Scientist: The target is GDP-mannose pyrophosphatase: MDTIRHPGAAAIVPLLEDRHVVMIRQYRHAIGEFLLEIPAGTLDKGETALECARRELVEEVGYEASKFRKIGEIVPVPGYSNERIHIFLATGLKLSRQDLNQDEVLEIELLPLSTALDMVRQREIYDAKTIAGLFLASKVLNVKG

The starting minibinder is: DAEARRQLVELDALARAKTRAQGFTEAEVDRVVRQVHRLLDNLAGEGRSEQELVRVFASWIREVFN

Modelled complex:
Amino acid sequence: MDTIRHPGAAAIVPLLEDRHVVMIRQYRHAIGEFLLEIPAGTLDKGETALECARRELVEEVGYEASKFRKIGEIVPVPGYSNERIHIFLATGLKLSRQDLNQDEVLEIELLPLSTALDMVRQREIYDAKTIAGLFLASKVLNVKG
Amino acid sequence: DAEARRQLVELDALARAKTRAQGFTEAEVDRVVRQVHRLLDNLAGEGRSEQELVRVFASWIREVFN
Repeated sequence: MDTIRHPGAAAIVPLLEDRHVVMIRQYRHAIGEFLLEIPAGTLDKGETALECARRELVEEVGYEASKFRKIGEIVPVPGYSNERIHIFLATGLKLSRQDLNQDEVLEIELLPLSTALDMVRQREIYDAKTIAGLFLASKVLNVKG
Repeated sequence: DAEARRQLVELDALARAKTRAQGFTEAEVDRVVRQVHRLLDNLAGEGRSEQELVRVFASWIREVFN
């Protein structure tokens, strides 16, 4: 069976100083429901994962970040695709206005990181890259504990 | 607490003014401030004091308009 080639993606856990995570609520047609997700997007040709993360964060949630740290990488669907998702923790958030050429407005939700992790356990968050990103961020923030 | 509620009103006005100063439309200003209102509502529902809500709102303003 052939697999689908994919240019790769970057996903971002955007974290405010009080450990509130910036998330989006996005409709997924394949599932027929809104999912609570971390921002993410596909790499453009010639773009590094970090460049993609920086661009996608502003485009999807209207925040820019002064610091990005790569915290992990996942292969979400190895049975179908060679896609890799590079996961970053972003801090030092500032509002940034960018004219997005999208026809829809994403709903942005600010949540304590602890609340988001509880939602994963209660099966209220079930997007794969989001689960991975939230737990990887939690581990990095608690690496000394 | 009447002082904390007064402070929240003042922080709301400040957040709106700062967002507007960055060139956001009135609809975008409402959307930006609604993010923090929802966060504060959730924290209040978890039993956080009004003084903590003031601190959270002020911290958000300080960070994102730096």

How does it sit?

Colleague: Mainly, its second and third helices lie against the target's strands. Binder Leu39 and Val56 cover target His20, Val32 and Phe65 meet target Leu95, and Trp60 touches target Leu16 and hydrogen-bonds to target Tyr63. Nothing here is measured; structures and binding effects are all predicted. Each round builds on the best design so far, the reference.

Scientist: Does changing glutamate 28 to proline weaken the binder?

Colleague: Yes, it is predicted to be far weaker. This second-helix glutamate has no stable target contact, yet the variant cannot be placed reliably. Proline lacks a backbone amide hydrogen and may disrupt the helix.

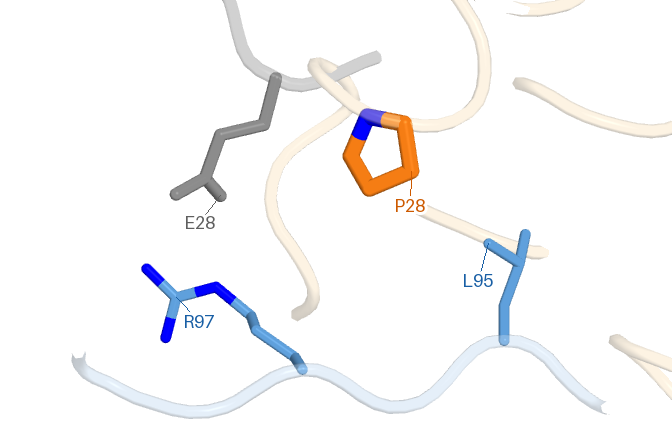
Glutamate 28 (gray) to proline (orange), overlaid on the reference pose, with target Leu95 and Arg97 (blue). Dashes in these pictures mark polar contacts in a single prediction; some don't hold up in repeat predictions, and the text doesn't count them.

Scientist: Is valine 56 to methionine, with phenylalanine 65 to leucine, an improvement or a regression?

Colleague: A predicted regression. Position 56 still touches target His20, and loop position 65 still touches target Leu95, so the contacts explain little and implicate neither substitution alone.

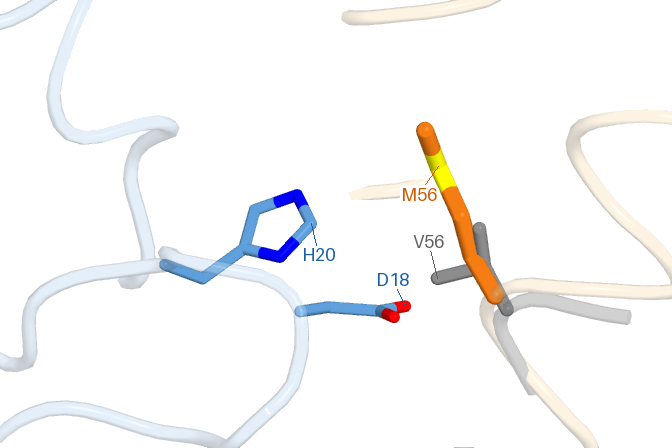
Valine 56 to methionine, with target Asp18 and His20.

Scientist: How does binding shift, if at all, with arginine 55 to aspartate?

Colleague: It is expected to stay about level. The third helix gives up a salt bridge to target Asp18, which suggests that pairing is dispensable.

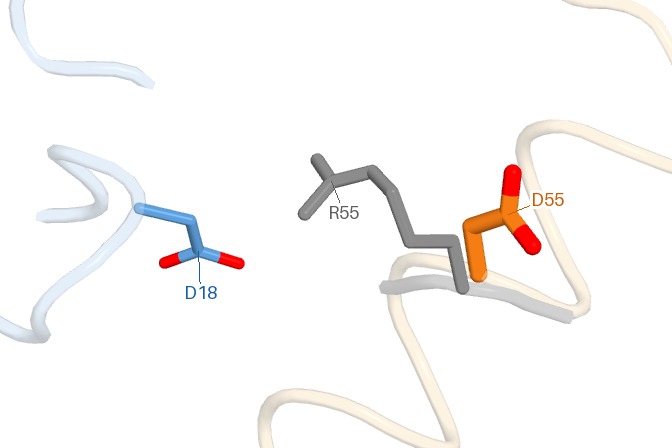
Arginine 55 to aspartate, with target Asp18.

Scientist: Would glutamate 28 to aspartate be a gain or a loss?

Colleague: A predicted loss. Neither residue holds a target contact, but binder Trp60 comes off target Leu16. Aspartate, like proline, suits helices less well than glutamate, so the effect may be structural.

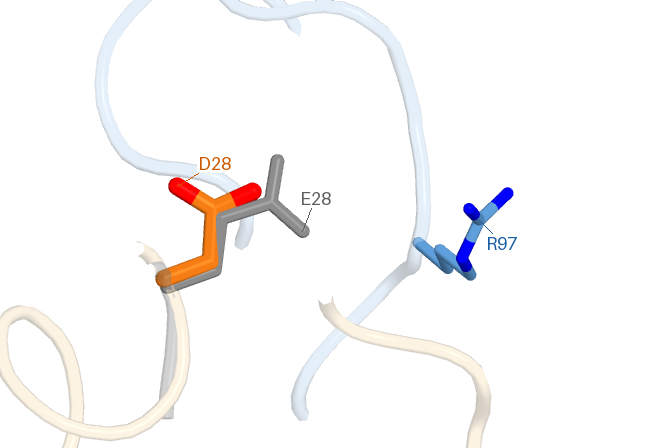
Glutamate 28 to aspartate, with target Arg97.

Scientist: Is glutamate 46 to threonine neutral for binding?

Colleague: No, it is modelled as highly detrimental. Glutamate hydrogen-bonds from the second helix to target Thr115, while the variant finds no dependable pose. Threonine may be too short to reach.

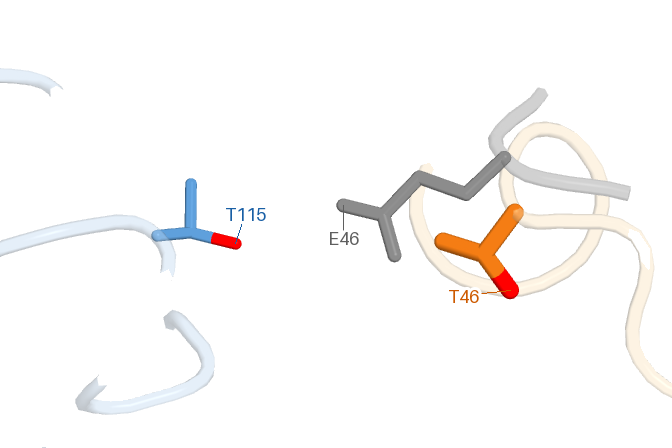
Glutamate 46 to threonine, overlaid on the reference pose, with target Thr115.

Scientist: Does phenylalanine 24 to tryptophan, with glutamate 63 to leucine, weaken binding?

Colleague: Yes, greatly, in the prediction. In the binder's loop, Trp24 keeps target Arg97 and adds Ser96. On the third helix, Glu63 touches target Leu16 and Glu17 and hydrogen-bonds to the backbones of Glu17 and Leu93; nonpolar leucine merely rests against Glu17 and Asp18. Binder Glu46 also loses target Thr115, and Trp60 loses target Leu16. The two substitutions' effects cannot be separated.

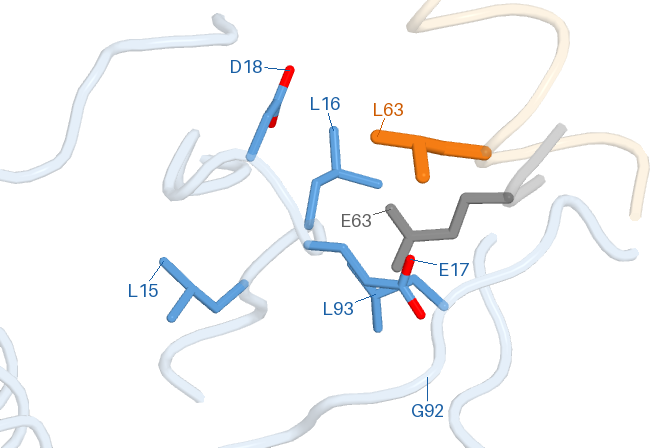
Glutamate 63 to leucine, with target Leu16, Glu17, Asp18 and Leu93.

Scientist: Is glutamate 63 to tyrosine an improvement or a regression?

Colleague: A large predicted regression. Tyrosine lies against target Leu16, Glu17, Gly92 and Leu93, trading glutamate's hydrogen bonds for others to the backbones of Leu15 and Gly92. Binder Phe24 adds target Ser96. Broader contact apparently does not mean a better fit.

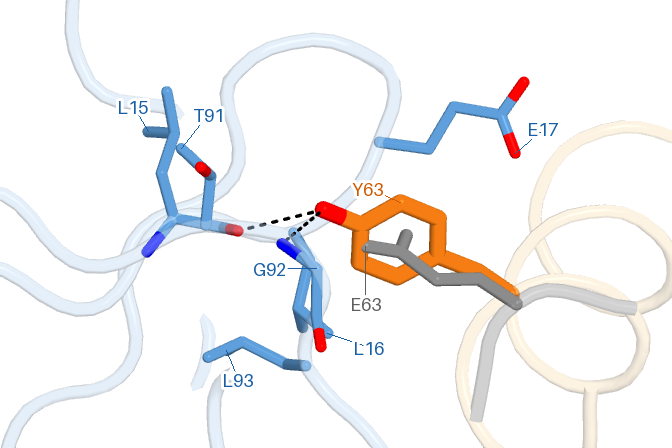
Glutamate 63 to tyrosine, with target Leu15, Glu17, Gly92 and Leu93.

Scientist: Does binding shift with arginine 38 to histidine?

Colleague: Predicted binding hardly moves. The second helix loses its salt bridge to target Glu107 and histidine makes no lasting replacement, so this charge pair also seems expendable.

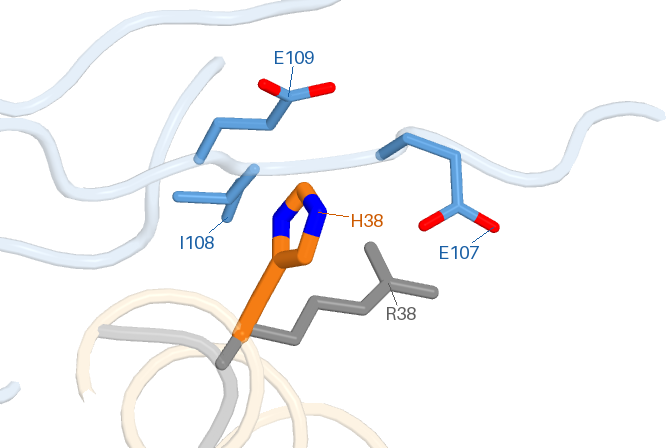
Arginine 38 to histidine, with target Glu107, Ile108 and Glu109.

Scientist: Would glutamine 22 to methionine be a gain or a loss?

Colleague: A predicted gain, and it becomes the reference. Glutamine, on the first helix, only grazes target Leu95 and Arg97, whereas methionine settles against Leu95. A flexible nonpolar side chain plausibly covers that leucine better than an amide does.

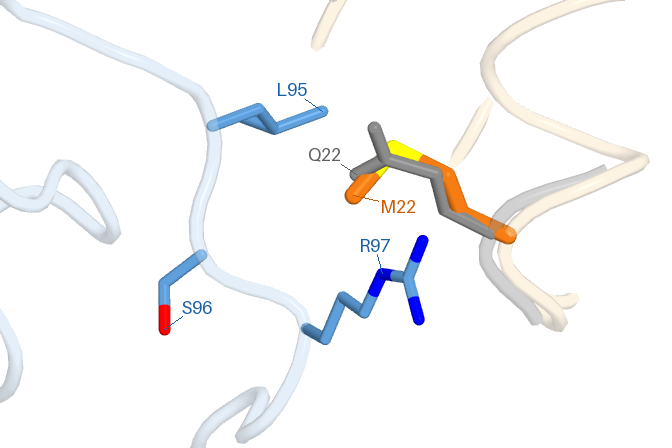
Glutamine 22 to methionine, with target Leu95, Ser96 and Arg97.

Scientist: Is glutamate 63 to valine neutral?

Colleague: No, it is computed to be very harmful. Valine still touches target Glu17 but loses the hydrogen bond, and both it and binder Trp60 lack the contact with target Leu16. Its branched, nonpolar shape may suit this polar backbone edge poorly.

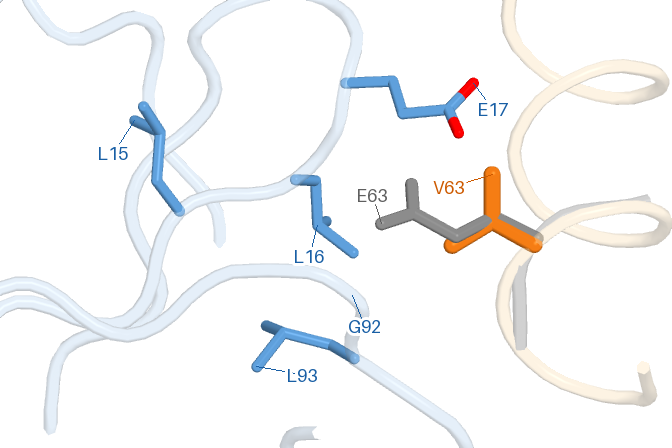
Glutamate 63 to valine, with target Leu16, Glu17 and Leu93.

Scientist: Does leucine 39 to glutamine, with glutamate 46 to aspartate, make a weaker binder?

Colleague: Yes, predicted binding is much weaker. Gln39 stays against target His20 and Leu110, adding a hydrogen bond to His20, but the shorter Asp46 misses target Thr115. Binder Arg38 gains a bond to target Ile108's backbone, while Arg55 loses target Asp18. Lost reach at 46 would fit the threonine round, though either substitution could be responsible.

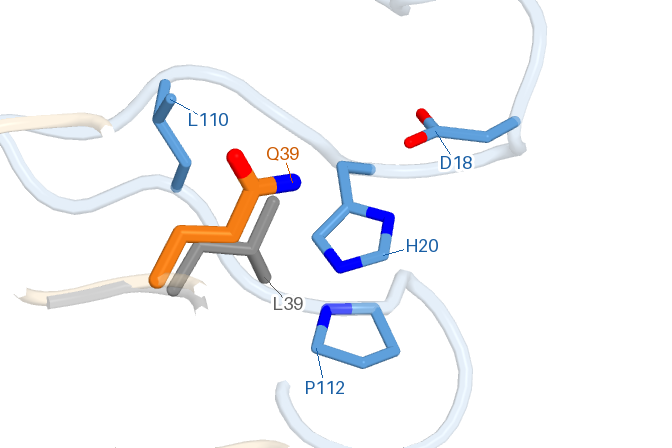
Leucine 39 to glutamine, with target His20, Leu110 and Pro112.

Scientist: Is valine 32 to isoleucine, with arginine 55 to asparagine, an improvement or a regression?

Colleague: Neither; it is predicted to perform on par, so the reference stays. Isoleucine preserves the nonpolar contact with target Leu95, while asparagine drops the salt bridge to target Asp18, again without evident cost.

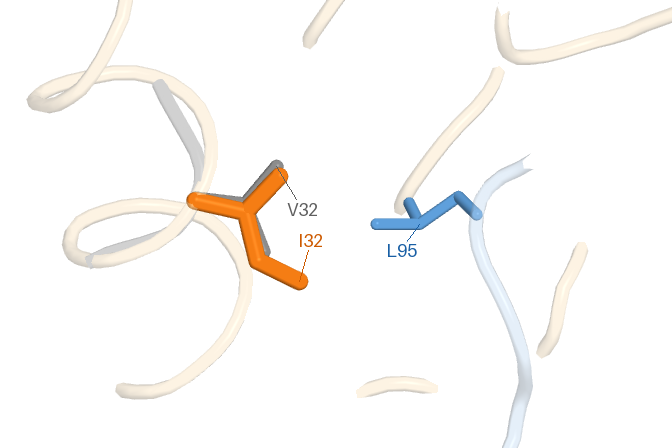
Valine 32 to isoleucine, with target Leu95.

Scientist: How does binding respond to glutamate 63 to lysine?

Colleague: It shifts sharply downward in the prediction. Lysine replaces a like-charge pairing with a salt bridge to target Glu17, and its backbone bonds to target Lys94; binder Glu28 also pairs with target Arg97. But position 63 loses its contacts with target Leu16 and Glu17's backbone. Complementary charge appears insufficient here.

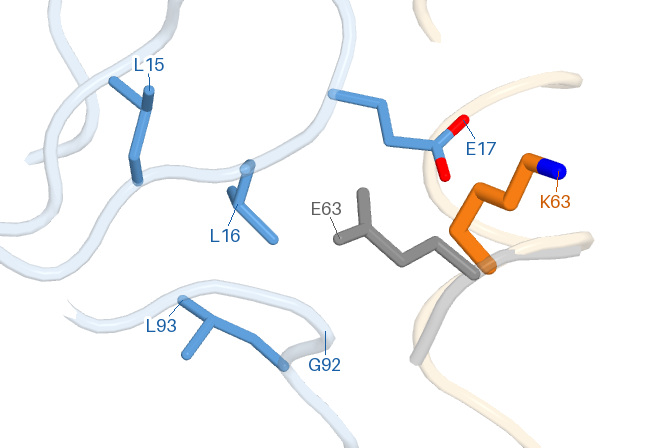
Glutamate 63 to lysine, with target Leu16, Glu17 and Leu93.

Scientist: Would arginine 34 to glycine, with serine 59 to asparagine, be a gain or a loss?

Colleague: A computed gain, and both enter the reference. Position 34, on the second helix, has no persistent target contact either way, and third-helix Asn59 keeps serine's hydrogen bond to target Asp18. Binder Val64 gains packing against target Leu95, while Gln35 loses its bond to target Tyr63. The added packing may help, but neither substitution is tested alone.

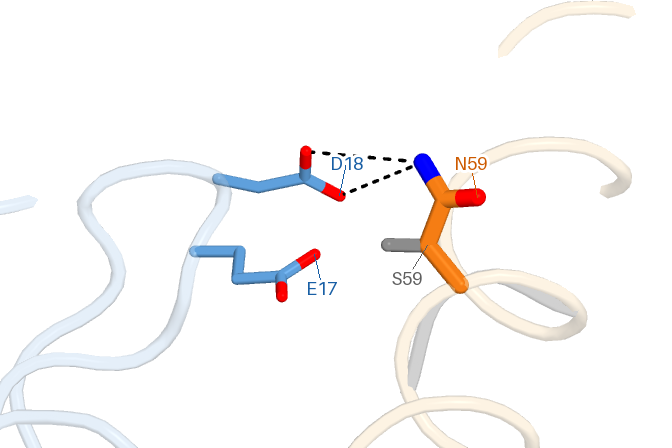
Serine 59 to asparagine, with target Glu17 and Asp18.

Scientist: Is glutamate 63 to serine, with phenylalanine 65 to tyrosine, neutral?

Colleague: No, it is predicted to be beneficial, and both carry forward. Serine gives up target Leu16 and the bond to Glu17, but touches Glu17 without charge repulsion, and its backbone bonds to target Lys94. Binder Tyr65 stays on target Leu95, now joined by Trp60, while Val64 leaves target Lys94. A small polar residue may fit where the bulkier replacements do not, though the tyrosine could equally drive the gain.

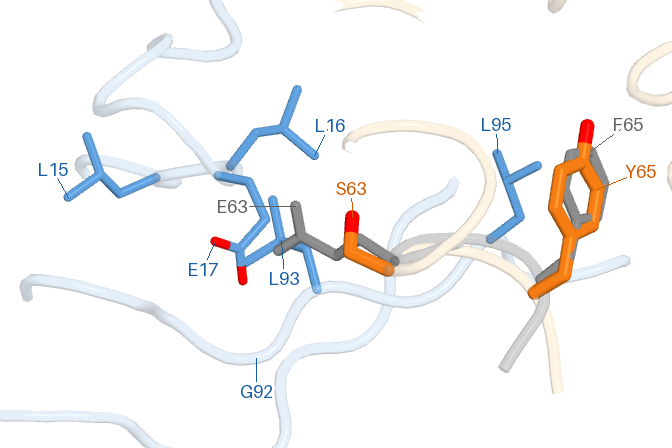
Glutamate 63 to serine and phenylalanine 65 to tyrosine, with target Leu16, Glu17 and Leu95.

Scientist: Does methionine 22 to arginine, with valine 64 to threonine, weaken binding?

Colleague: Yes, it is expected to. Arg22 swaps packing against target Leu95 for a bond to its backbone. Thr64 retains target Tyr63 and the backbone pairing with Leu95, but neither it nor binder Trp60 packs against that leucine now. Binder Glu28 gains a salt bridge to target Arg97, and Asn66 a backbone bond to target Lys94. These polar additions seemingly cannot replace the nonpolar cover.

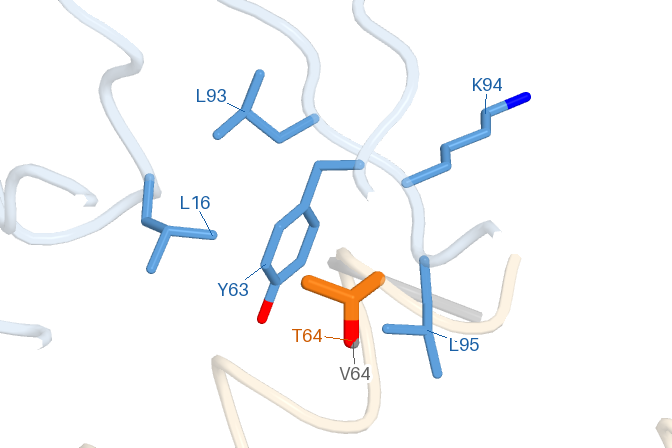
Valine 64 to threonine, with target Tyr63, Lys94 and Leu95.

Scientist: Which design is best overall?

Colleague: The one carrying Met22, Gly34, Asn59, Ser63 and Tyr65, predicted to bind far better than the start, with a confidently modelled interface: DAEARRQLVELDALARAKTRAMGFTEAEVDRVVGQVHRLLDNLAGEGRSEQELVRVFANWIRSVYN

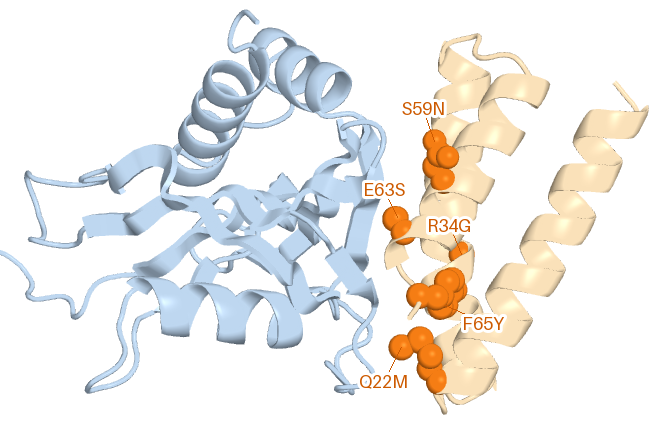
The final complex, with the target pale blue, the binder pale orange and the substituted side chains as orange spheres.

Scientist: What does this target want from a binder?

Colleague: The predictions favor nonpolar and aromatic cover around target Leu95, from binder positions 22, 32, 60, 64 and 65, with Val64 also pairing backbone to backbone. The favored design keeps Leu39 and Val56 against target His20, a long glutamate at 46 reaching target Thr115, and a hydrogen-bond donor at 59 for target Asp18.

At binder position 63, they favor glutamate, or serine alongside Tyr65, over tyrosine, valine, lysine and possibly leucine. The salt bridges from 38 and 55 each look optional. They argue against proline or aspartate at 28, shortening 46, and trading the packing around target Leu95 for polar contacts.